# Substitutions in an antibody Fv against a ComEA family DNA-binding protein

The target is a bacterial ComEA family DNA-binding protein: MKRLRTFLFLALAGIHSAFGAVNLNTATVAELDSVKGIGPSKAQAIVDYRTKNGPFKSLDDLKNIKGFGDKSIARMKDELTVGPAKK

The starting Fv, numbered sequentially along each chain: VH: QVQLVQSGAEVKKPGASVKVSCKASGYAFTDQFMHWVRQAPGQGLEWMGRITAVSSDAKYAPRLQDRVTMTRDTSTSTVYMELSSLRSEDTAVYYCARLFYYLDNYWGQGTTVTVSS VL: DVVMTQSPLSLPVTLGQPASISCKSSQSLDGGDGVNELNWFQQRPGQSPRRLIYEATSRASGVPDRFSGSGSGTDFTLKISRVEAEDVGVYYCMQAEESLLTFGQGTRLEIK

Co-folded model of the target and the binder:
Amino acid sequence: MKRLRTFLFLALAGIHSAFGAVNLNTATVAELDSVKGIGPSKAQAIVDYRTKNGPFKSLDDLKNIKGFGDKSIARMKDELTVGPAKK
Amino acid sequence: QVQLVQSGAEVKKPGASVKVSCKASGYAFTDQFMHWVRQAPGQGLEWMGRITAVSSDAKYAPRLQDRVTMTRDTSTSTVYMELSSLRSEDTAVYYCARLFYYLDNYWGQGTTVTVSS
Amino acid sequence: DVVMTQSPLSLPVTLGQPASISCKSSQSLDGGDGVNELNWFQQRPGQSPRRLIYEATSRASGVPDRFSGSGSGTDFTLKISRVEAEDVGVYYCMQAEESLLTFGQGTRLEIK
């Protein structure tokens, strides 16, 4: 179910990391919303965080956002990446 | 403060289309969700879909996806919802809304669309 | 799609008495670490909706403390400790765990 939803977004949206992981530093709010465990509220919070505070340096930086802790980060680890912020 | 101002009321015949606008002010028009929710007379709230304001990524409720199109114009900080092939059951108040946390009153004032023959 | 079911659909309440509204979801709204993506909205007659509760238990800015949300997983409750005349309106739950947002049917609160 999670992989089917992610694959569908890749097919429709055109660009999500080429190998399935969503980059916290470049992903659109729609791409973030596609990740299981990241609904519209959390997706917007991620974009707001990196806009205000600069790019994520690790997945652990998600703990600065309400609703992200060690367990949720561990569950999403294979679906997220912390890559270059931009070109 | 964020303010969402919608276009005025519309009267349409069955089979026509309607395009409702929602202009955002008081906040930077960044890549954020704008949602559309409608409410038929005496009925509950129905989510229609949403669009991201800069990247223009739209997602629609399955019941409506064949008839709804959402677009935006970044130069005017405006989003649009167009509903085609109108039926009498599309008579409703149409709201744009920002459903992100802790800023109250992220709903537009509503746009009444009446579909009658 | 996540189905949201509210009960009761009509809630007559004596002024000054408590009120309780139930909302059940067809799947868990826990997005991680016990944070549930469940919102409550109030719509007063003739007005746009306004958010009362987000993340199941957190009051939105400016919402009186007589409103409280509770629950987790699939079962949620909105409580009003003492109903006031201004609380008349329709109350909706909405899930935001999935990107396809869904509302409950609404609960009409009236003073009897």
């Amino acid at each position: 179910m999670k992989r089917l939803r992610t694959f569908l977004f890749l097919a429709l949206a055109g660009i999500h990391s080429a190998f399935g992981a969503v980059n916290l530093n470049t992903a659109t709010v729609a791409e973030l919303d596609s990740v299981k465990g990241i609904g519209p509220s959390k997706a917007q919070a991620i974009v707001d965080y990196r806009t205000k505070n600069g790019p994520f340096k690790s997945l652990d930086d998600l703990k600065n956002i309400k609703g992200f802790g060690d367990k949720s980060i561990a569950r999403m680890k294979d679906e997220l990446t912390v890559g270059p912020a931009k070109k | 403060q964020v303010q969402l101002v919608q276009s005025g009321a519309e009267v349409k015949k069955p089979g026509a289309s309607v395009k409702v606008s929602c202009k955002a002010s008081g906040y930077a028009f960044t890549d954020q969700f704008m949602h559309w929710v409608r409410q038929a007379p005496g009925q509950g709230l129905e989510w229609m879909g949403r669009i991201t304001a800069v990247s223009s990524d739209a997602k629609y409720a399955p019941r409506l996806q064949d008839r709804v199109t959402m677009t935006r114009d970044t130069s005017t900080s405006t989003v649009y919802m167009e509903l085609s092939s109108l039926r009498s059951e599309d008579t409703a108040v149409y709201y744009c809304a920002r459903l992100f946390y802790y800023l109250d009153n992220y709903w537009g004032q509503g746009t009444t669309v009446t579909v009658s023959s | 799609d996540v189905v949201m079911t509210q009960s009761p659909l009509s809630l007559p309440v004596t002024l000054g008495q408590p009120a309780s509204i139930s909302c059940k979801s067809s799947q868990s709204l826990d997005g991680g670490d016990g944070v549930n993506e469940l919102n409550w909205f109030q719509q007063r007659p003739g007005q746009s909706p306004r958010r009362l509760i987000y993340e199941a238990t957190s009051r939105a800015s400016g919402v009186p403390d007589r409103f409280s949300g509770s629950g987790s997983g699939t079962d949620f409750t909105l409580k009003i400790s003492r109903v006031e005349a201004e609380d008349v309106g329709v109350y909706y739950c909405m899930q935001a765990e999935e990107s396809l947002l869904t509302f409950g049917q609404g609960t009409r609160l009236e003073i009897k």

All structures and binding outcomes here are computational predictions, and none comes from an assay.

## Heavy-chain Q32→Y

Heavy-chain Q32→Y, in CDR-H1, scores below the starting sequence. The glutamine rests against target Q44, whereas the tyrosine design cannot be placed reliably on the target. A rigid aromatic ring may fit poorly where a slimmer, flexible amide sits.

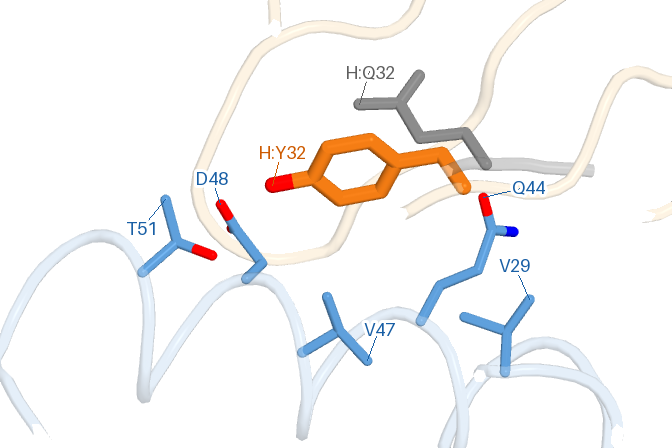
Heavy-chain Q32→Y, with the old side chain in gray, the new one in orange, and target residues including V29, Q44 and V47 in blue. Only one of the repeated predictions is pictured each time, with dashes for its possible hydrogen bonds; the text counts only contacts that most of the models share.

## Heavy-chain R50→E and light-chain A96→H

Combining heavy-chain R50→E with light-chain A96→H reduces predicted binding. In the parent sequence, the arginine forms a salt bridge with target D33, and the alanine grazes target G39 and P40. The new design has no dependable pose. Charge repulsion from target D33 is a plausible cause, but the larger histidine could also interfere.

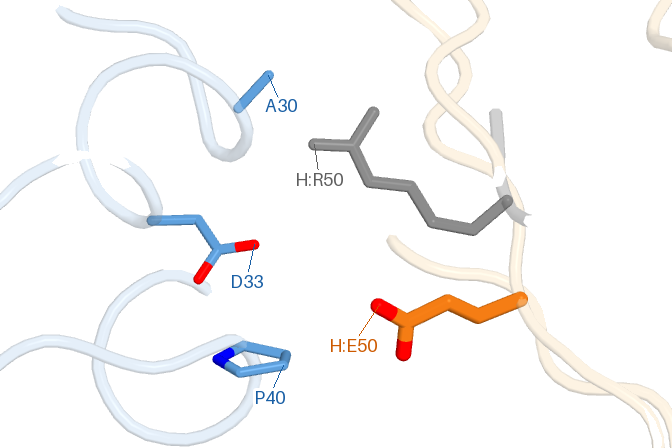
Heavy-chain R50→E beside target A30, D33 and P40.

## Heavy-chain L99→G and light-chain L101→A

The design with heavy-chain L99→G and light-chain L101→A ranks lower. The light-chain leucine lies against target P40, while the heavy-chain leucine has no consistent target contact. Trimming both leaves the binding mode uncertain, perhaps through lost hydrophobic contact, a looser CDR-H3, or both.

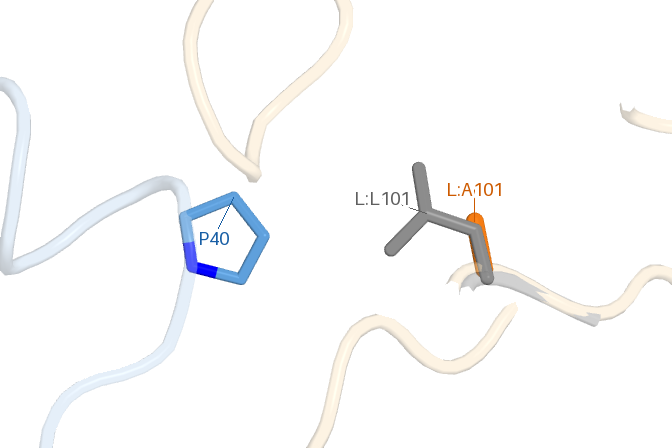
Light-chain L101→A near target P40, with the variant superimposed on the parent's pose.

## Light-chain L101→S

On its own, light-chain L101→S underperforms in silico. A small polar side chain replaces the leucine that covers target P40, and no reliable pose emerges. This suggests that the proline ring needs a sizeable nonpolar partner.

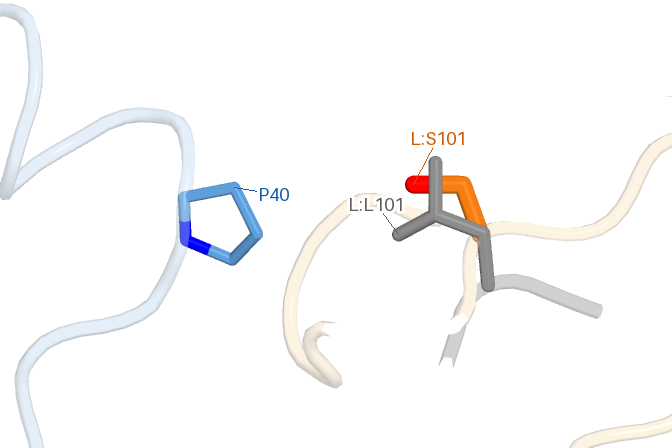
Light-chain L101→S next to target P40.

## Heavy-chain F33→I

With heavy-chain F33→I, the Fv is predicted to bind more weakly. The phenylalanine spans target V29, A30, D33 and P40, while the isoleucine's contacts cannot be assigned. Both side chains are hydrophobic, so the ring's broad, flat shape probably matters.

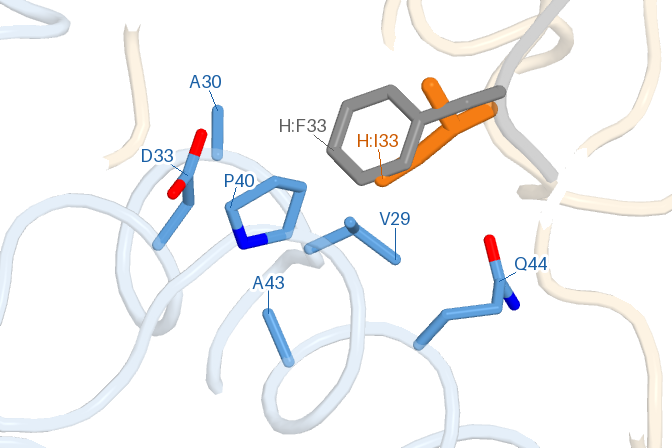
Heavy-chain F33→I among target residues including V29, A30, D33 and P40.

## Heavy-chain F100→D and light-chain G31→D

Predicted binding is essentially unchanged by heavy-chain F100→D with light-chain G31→D, and neither is kept. The phenylalanine lies against target S41 and Q44, but its replacement only brushes S41. Light-chain position 31 goes from skimming target G37 and K42 to forming salt bridges with K42 and R75 and touching S72. Heavy-chain D31 also engages target T28 and V29. These gains may offset the lost aromatic packing.

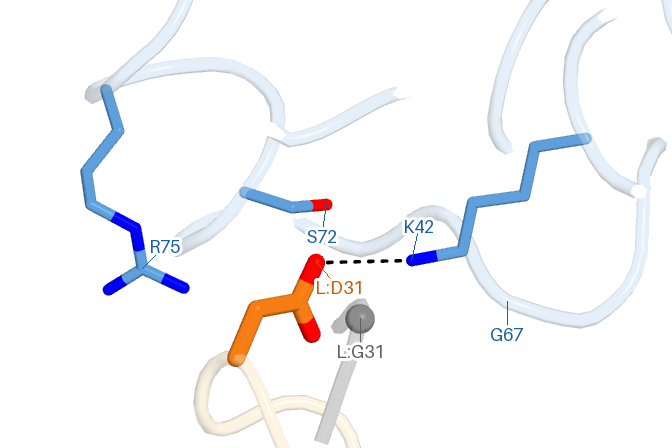
Light-chain G31→D with target K42, G67, S72 and R75, the old binder overlaid on the new pose.

## Heavy-chain D31→H

Heavy-chain D31→H ranks lower than the parent sequence. The aspartate makes only glancing contact with target T28, V29 and Q44, yet the histidine design has no well-defined placement. Such light contacts explain little, though the site may prefer a small or acidic residue.

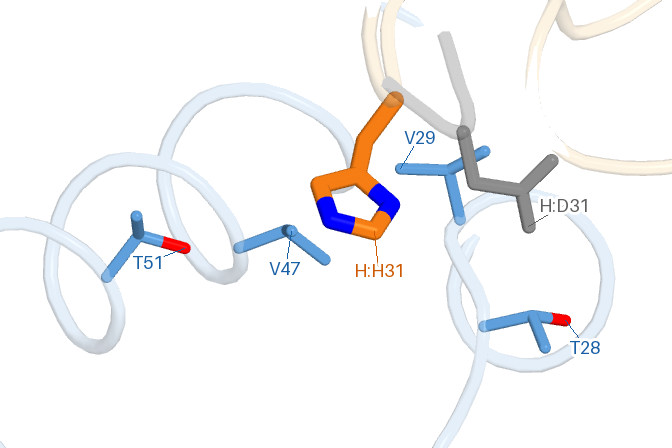
Heavy-chain D31→H near target T28, V29, V47 and T51.

## Heavy-chain F100→Y and light-chain D33→N

Heavy-chain F100→Y with light-chain D33→N scores about level with the parent sequence, which is retained. In the parent, the phenylalanine meets target S41 and Q44, and the aspartate hydrogen-bonds to target G69 and S72. Both substitutions roughly preserve shape, but the pose is too uncertain to tell whether these contacts survive.

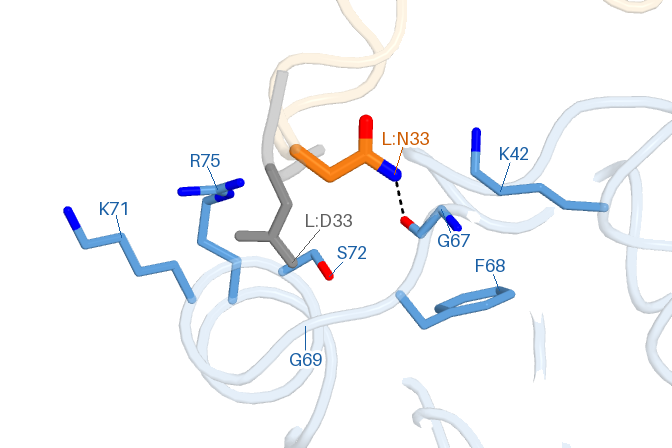
Light-chain D33→N with target residues including G67, F68, G69 and S72.

## Heavy-chain F100→D and light-chain A96→D

Pairing heavy-chain F100→D with light-chain A96→D leaves predicted binding about the same, so the parent sequence stays. Light-chain D96 makes a hydrogen bond to target S41, where alanine only skirted G39 and P40. Heavy-chain D100 keeps just a faint touch on target P40, S41 and Q44. The new bond may compensate for the missing ring.

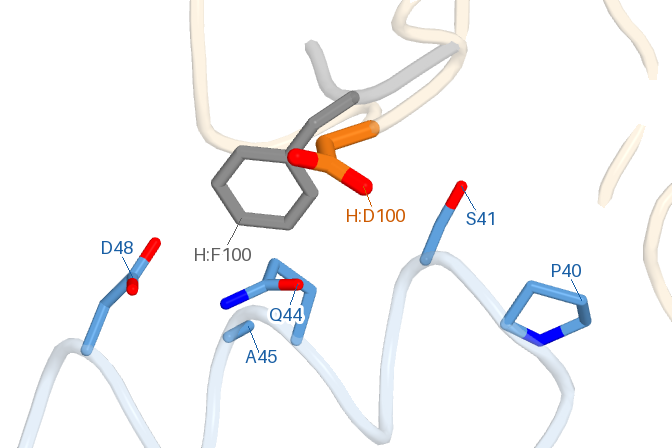
Heavy-chain F100→D facing target residues including S41, Q44 and D48.

## Heavy-chain F100→N and light-chain A96→D

Heavy-chain F100→N with light-chain A96→D scores above the parent sequence, and both substitutions are carried forward. Light-chain D96 again hydrogen-bonds to target S41, and the asparagine preserves the phenylalanine's contact with target Q44. Heavy-chain D31 also settles against target T28 and V29, bonding to the V29 backbone.

This design differs from the preceding one only in having asparagine instead of aspartate at heavy-chain position 100. The neutral amide may be better suited to a surface that includes the acidic target D48.

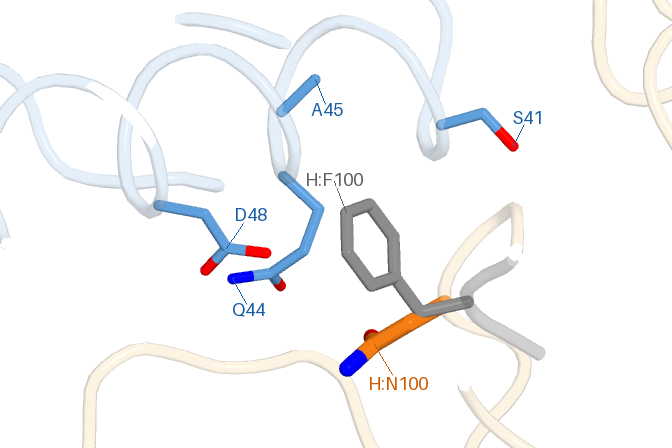
Heavy-chain F100→N facing target S41, Q44, A45 and D48.

## Heavy-chain T52→F

Predicted binding is sharply reduced by heavy-chain T52→F. The threonine, in CDR-H2, fits against target V29 and A30, and the phenylalanine design yields no trustworthy pose. The ring may be too large or rigid to sit so close to this helix.

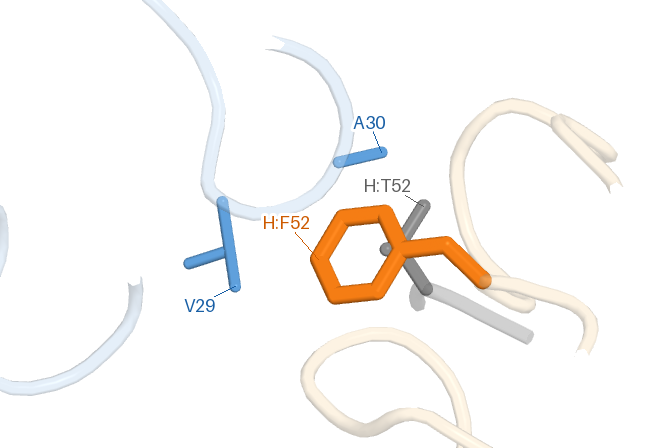
Heavy-chain T52→F beside target V29 and A30.

## Heavy-chain D31→W

Heavy-chain D31→W scores far below the parent sequence. The aspartate now touches target T28 and V29 and hydrogen-bonds to the V29 backbone, while its own backbone bonds to target Q44. With tryptophan, the complex is poorly defined. As with histidine, a ring probably cannot reproduce the fit of the compact carboxylate.

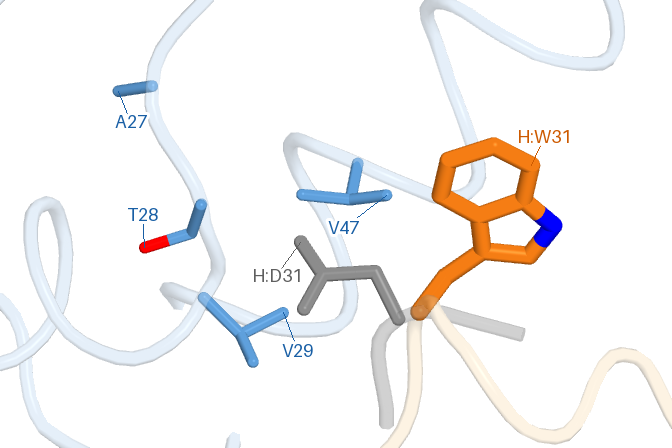
Heavy-chain D31→W near target A27, T28, V29 and V47.

## Heavy-chain Y102→K

With heavy-chain Y102→K, the Fv is predicted to bind much more tightly, and it becomes the parent sequence. Neither tyrosine nor lysine makes a persistent target contact, so direct interactions do not explain the gain.

Elsewhere, heavy-chain H35 meets target P40, the light-chain G31 backbone hydrogen-bonds to target S72, and light-chain D33 bonds to the backbone of target G67. Heavy-chain D31 lets go of target T28 and V29. The lysine may act indirectly, by altering how CDR-H3 seats the Fv.

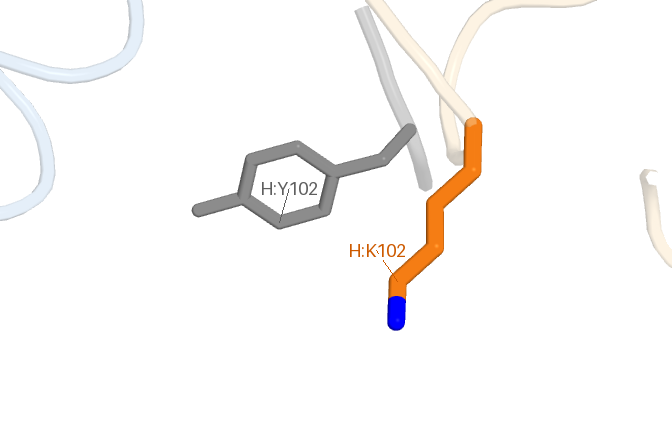
Heavy-chain Y102→K, with no target residue near enough to be shown.

## Light-chain G31→S and L101→I

Together, light-chain G31→S and L101→I underperform in silico. The glycine's backbone hydrogen-bonds to target G69 and S72, whereas serine bonds to K42, G67 and R75. Isoleucine still touches target P40, but heavy-chain H35 no longer does, and light-chain D33 loses target G67. Heavy-chain D31 regains target T28 and V29, apparently without making up the difference. Either substitution could be responsible.

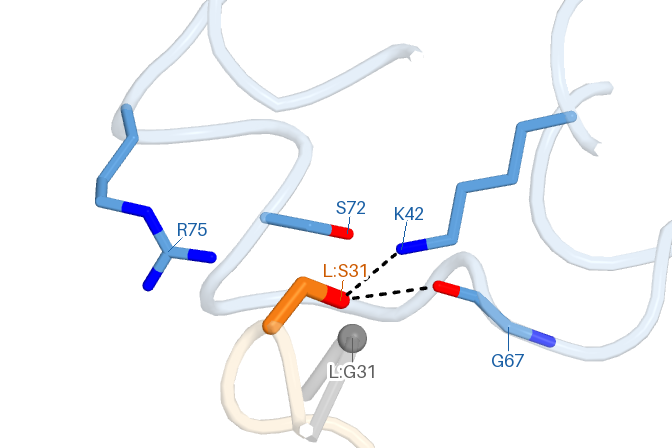
Light-chain G31→S with target K42, G67, S72 and R75.

## Light-chain D33→R and E97→R

The double charge reversal, light-chain D33→R and E97→R, ranks far lower. In the parent sequence, the aspartate engages target G67 and F68, while the glutamate forms a salt bridge with target K42 and contacts G37 and G39. No credible pose is found with the arginines, which are probably repelled by this basic part of the target.

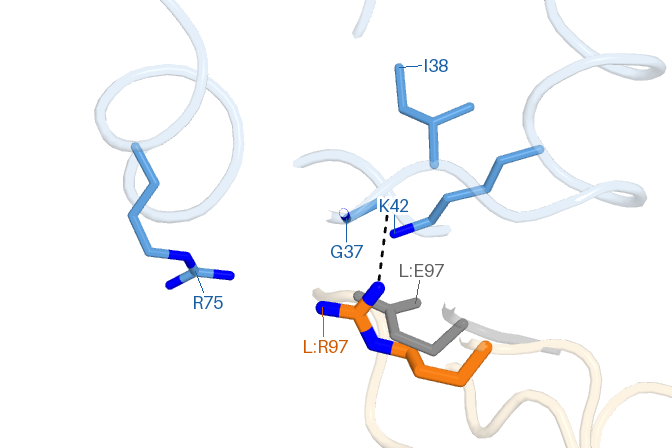
Light-chain E97→R near target G37, I38, K42 and R75.

## Heavy-chain T52→L and light-chain E37→Q

Predicted binding is improved by heavy-chain T52→L with light-chain E37→Q, and both join the parent sequence. Leucine touches target A30 as threonine did, and glutamine lies against target K42 as glutamate did. Light-chain V35 loses its contact with target G67.

These contacts neither explain the gain nor separate the two substitutions. Leucine may offer nonpolar surface in a more adaptable shape than phenylalanine. The glutamate's original salt bridge to target K42 is already absent in the parent, so its charge may be dispensable.

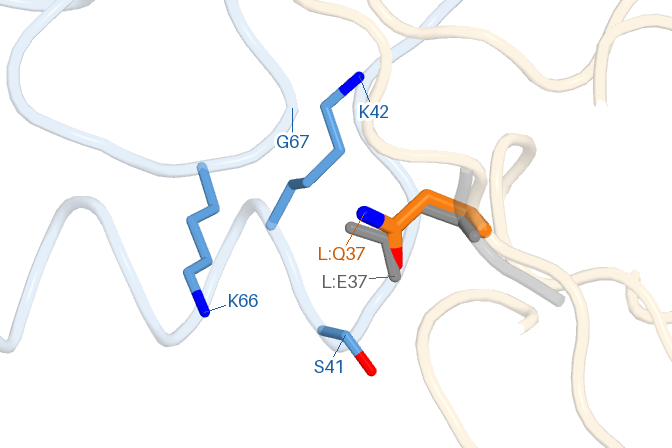
Light-chain E37→Q with target S41, K42, K66 and G67.

## Heavy-chain D57→N and Y101→D

The design with heavy-chain D57→N and Y101→D scores far below the parent sequence. Asparagine keeps the contact with target A30, but replacing the tyrosine removes its packing against target S41. That loss is the more visible explanation, although neither substitution is tested alone.

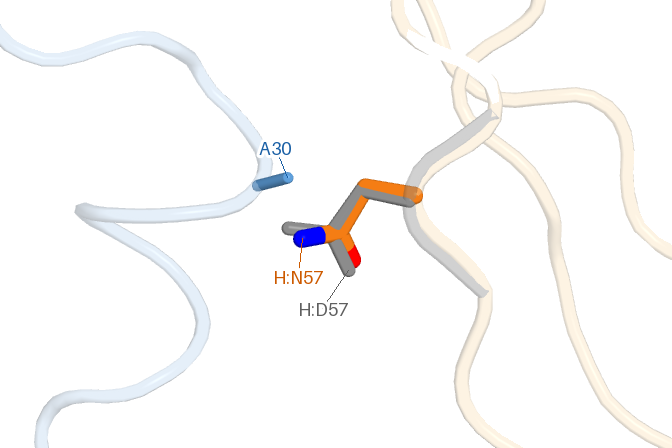
Heavy-chain D57→N beside target A30, the old binder overlaid on the new pose.

## Light-chain D33→E

Light-chain D33→E is predicted to bind much more weakly. Glutamate lies along target G67, F68 and G69 but lacks the aspartate's hydrogen bond to the G67 backbone, and the Fv shifts. Heavy-chain H35 loses target P40, light-chain G31 loses its bond to target S72, and light-chain Q37 leaves target K42. Heavy-chain D31 meanwhile gains contacts with target T28, V29 and Q44. Since the charge is unchanged, the extra methylene group is the likely cause.

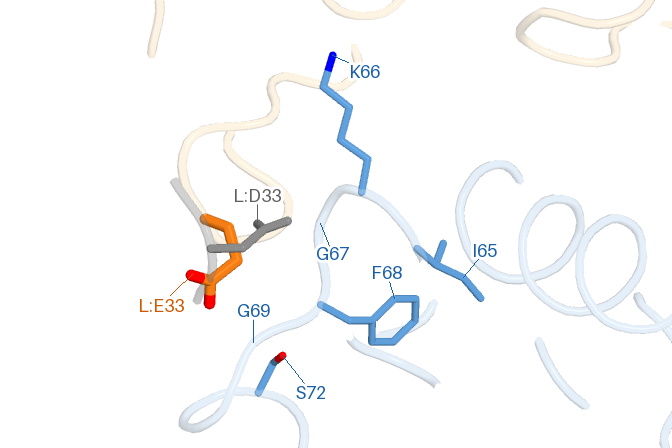
Light-chain D33→E with target residues including G67, F68, G69 and S72.

## The resulting design

The best design overall: VH: QVQLVQSGAEVKKPGASVKVSCKASGYAFTDQFMHWVRQAPGQGLEWMGRILAVSSDAKYAPRLQDRVTMTRDTSTSTVYMELSSLRSEDTAVYYCARLNYKLDNYWGQGTTVTVSS VL: DVVMTQSPLSLPVTLGQPASISCKSSQSLDGGDGVNQLNWFQQRPGQSPRRLIYEATSRASGVPDRFSGSGSGTDFTLKISRVEAEDVGVYYCMQDEESLLTFGQGTRLEIK

It carries heavy-chain T52→L, F100→N and Y102→K, with light-chain E37→Q and A96→D. It ranks far higher than the starting sequence, and its interface is predicted with moderate confidence.

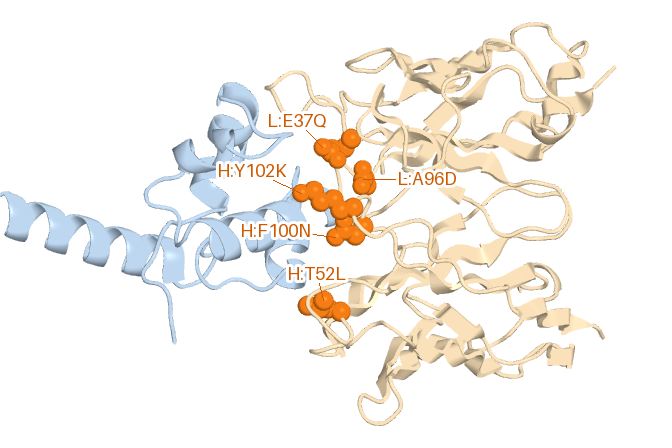
The whole final complex, with the target in pale blue, the binder in pale orange and the substituted side chains as orange spheres.

## What the predictions favor

Around target V29, A30 and P40, the predictions favor well-fitted nonpolar surfaces: an aromatic ring at heavy-chain position 33 and leucine at light-chain position 101. Heavy-chain position 52 accepts threonine or leucine, but phenylalanine fares badly. Nearby, heavy-chain R50 supplies a positive partner for target D33.

Near target S41 and Q44, the preferred combination is aspartate at light-chain position 96, asparagine at heavy-chain position 100, and the original heavy-chain Q32 and Y101. Lysine is strongly favored over tyrosine at heavy-chain position 102, despite having no steady contact.

Target K36, K42 and K66 pair with light-chain E98, E97 and E55 respectively, while light-chain position 37 can be neutral. The target loop from G67 to G69 appears to suit glycine at light-chain position 31 and a short polar side chain at position 33, where the best design keeps aspartate.

The predictions argue against rings at heavy-chain positions 31 and 32, small residues at light-chain position 101, longer side chains at light-chain position 33, and charge reversals at the salt bridges.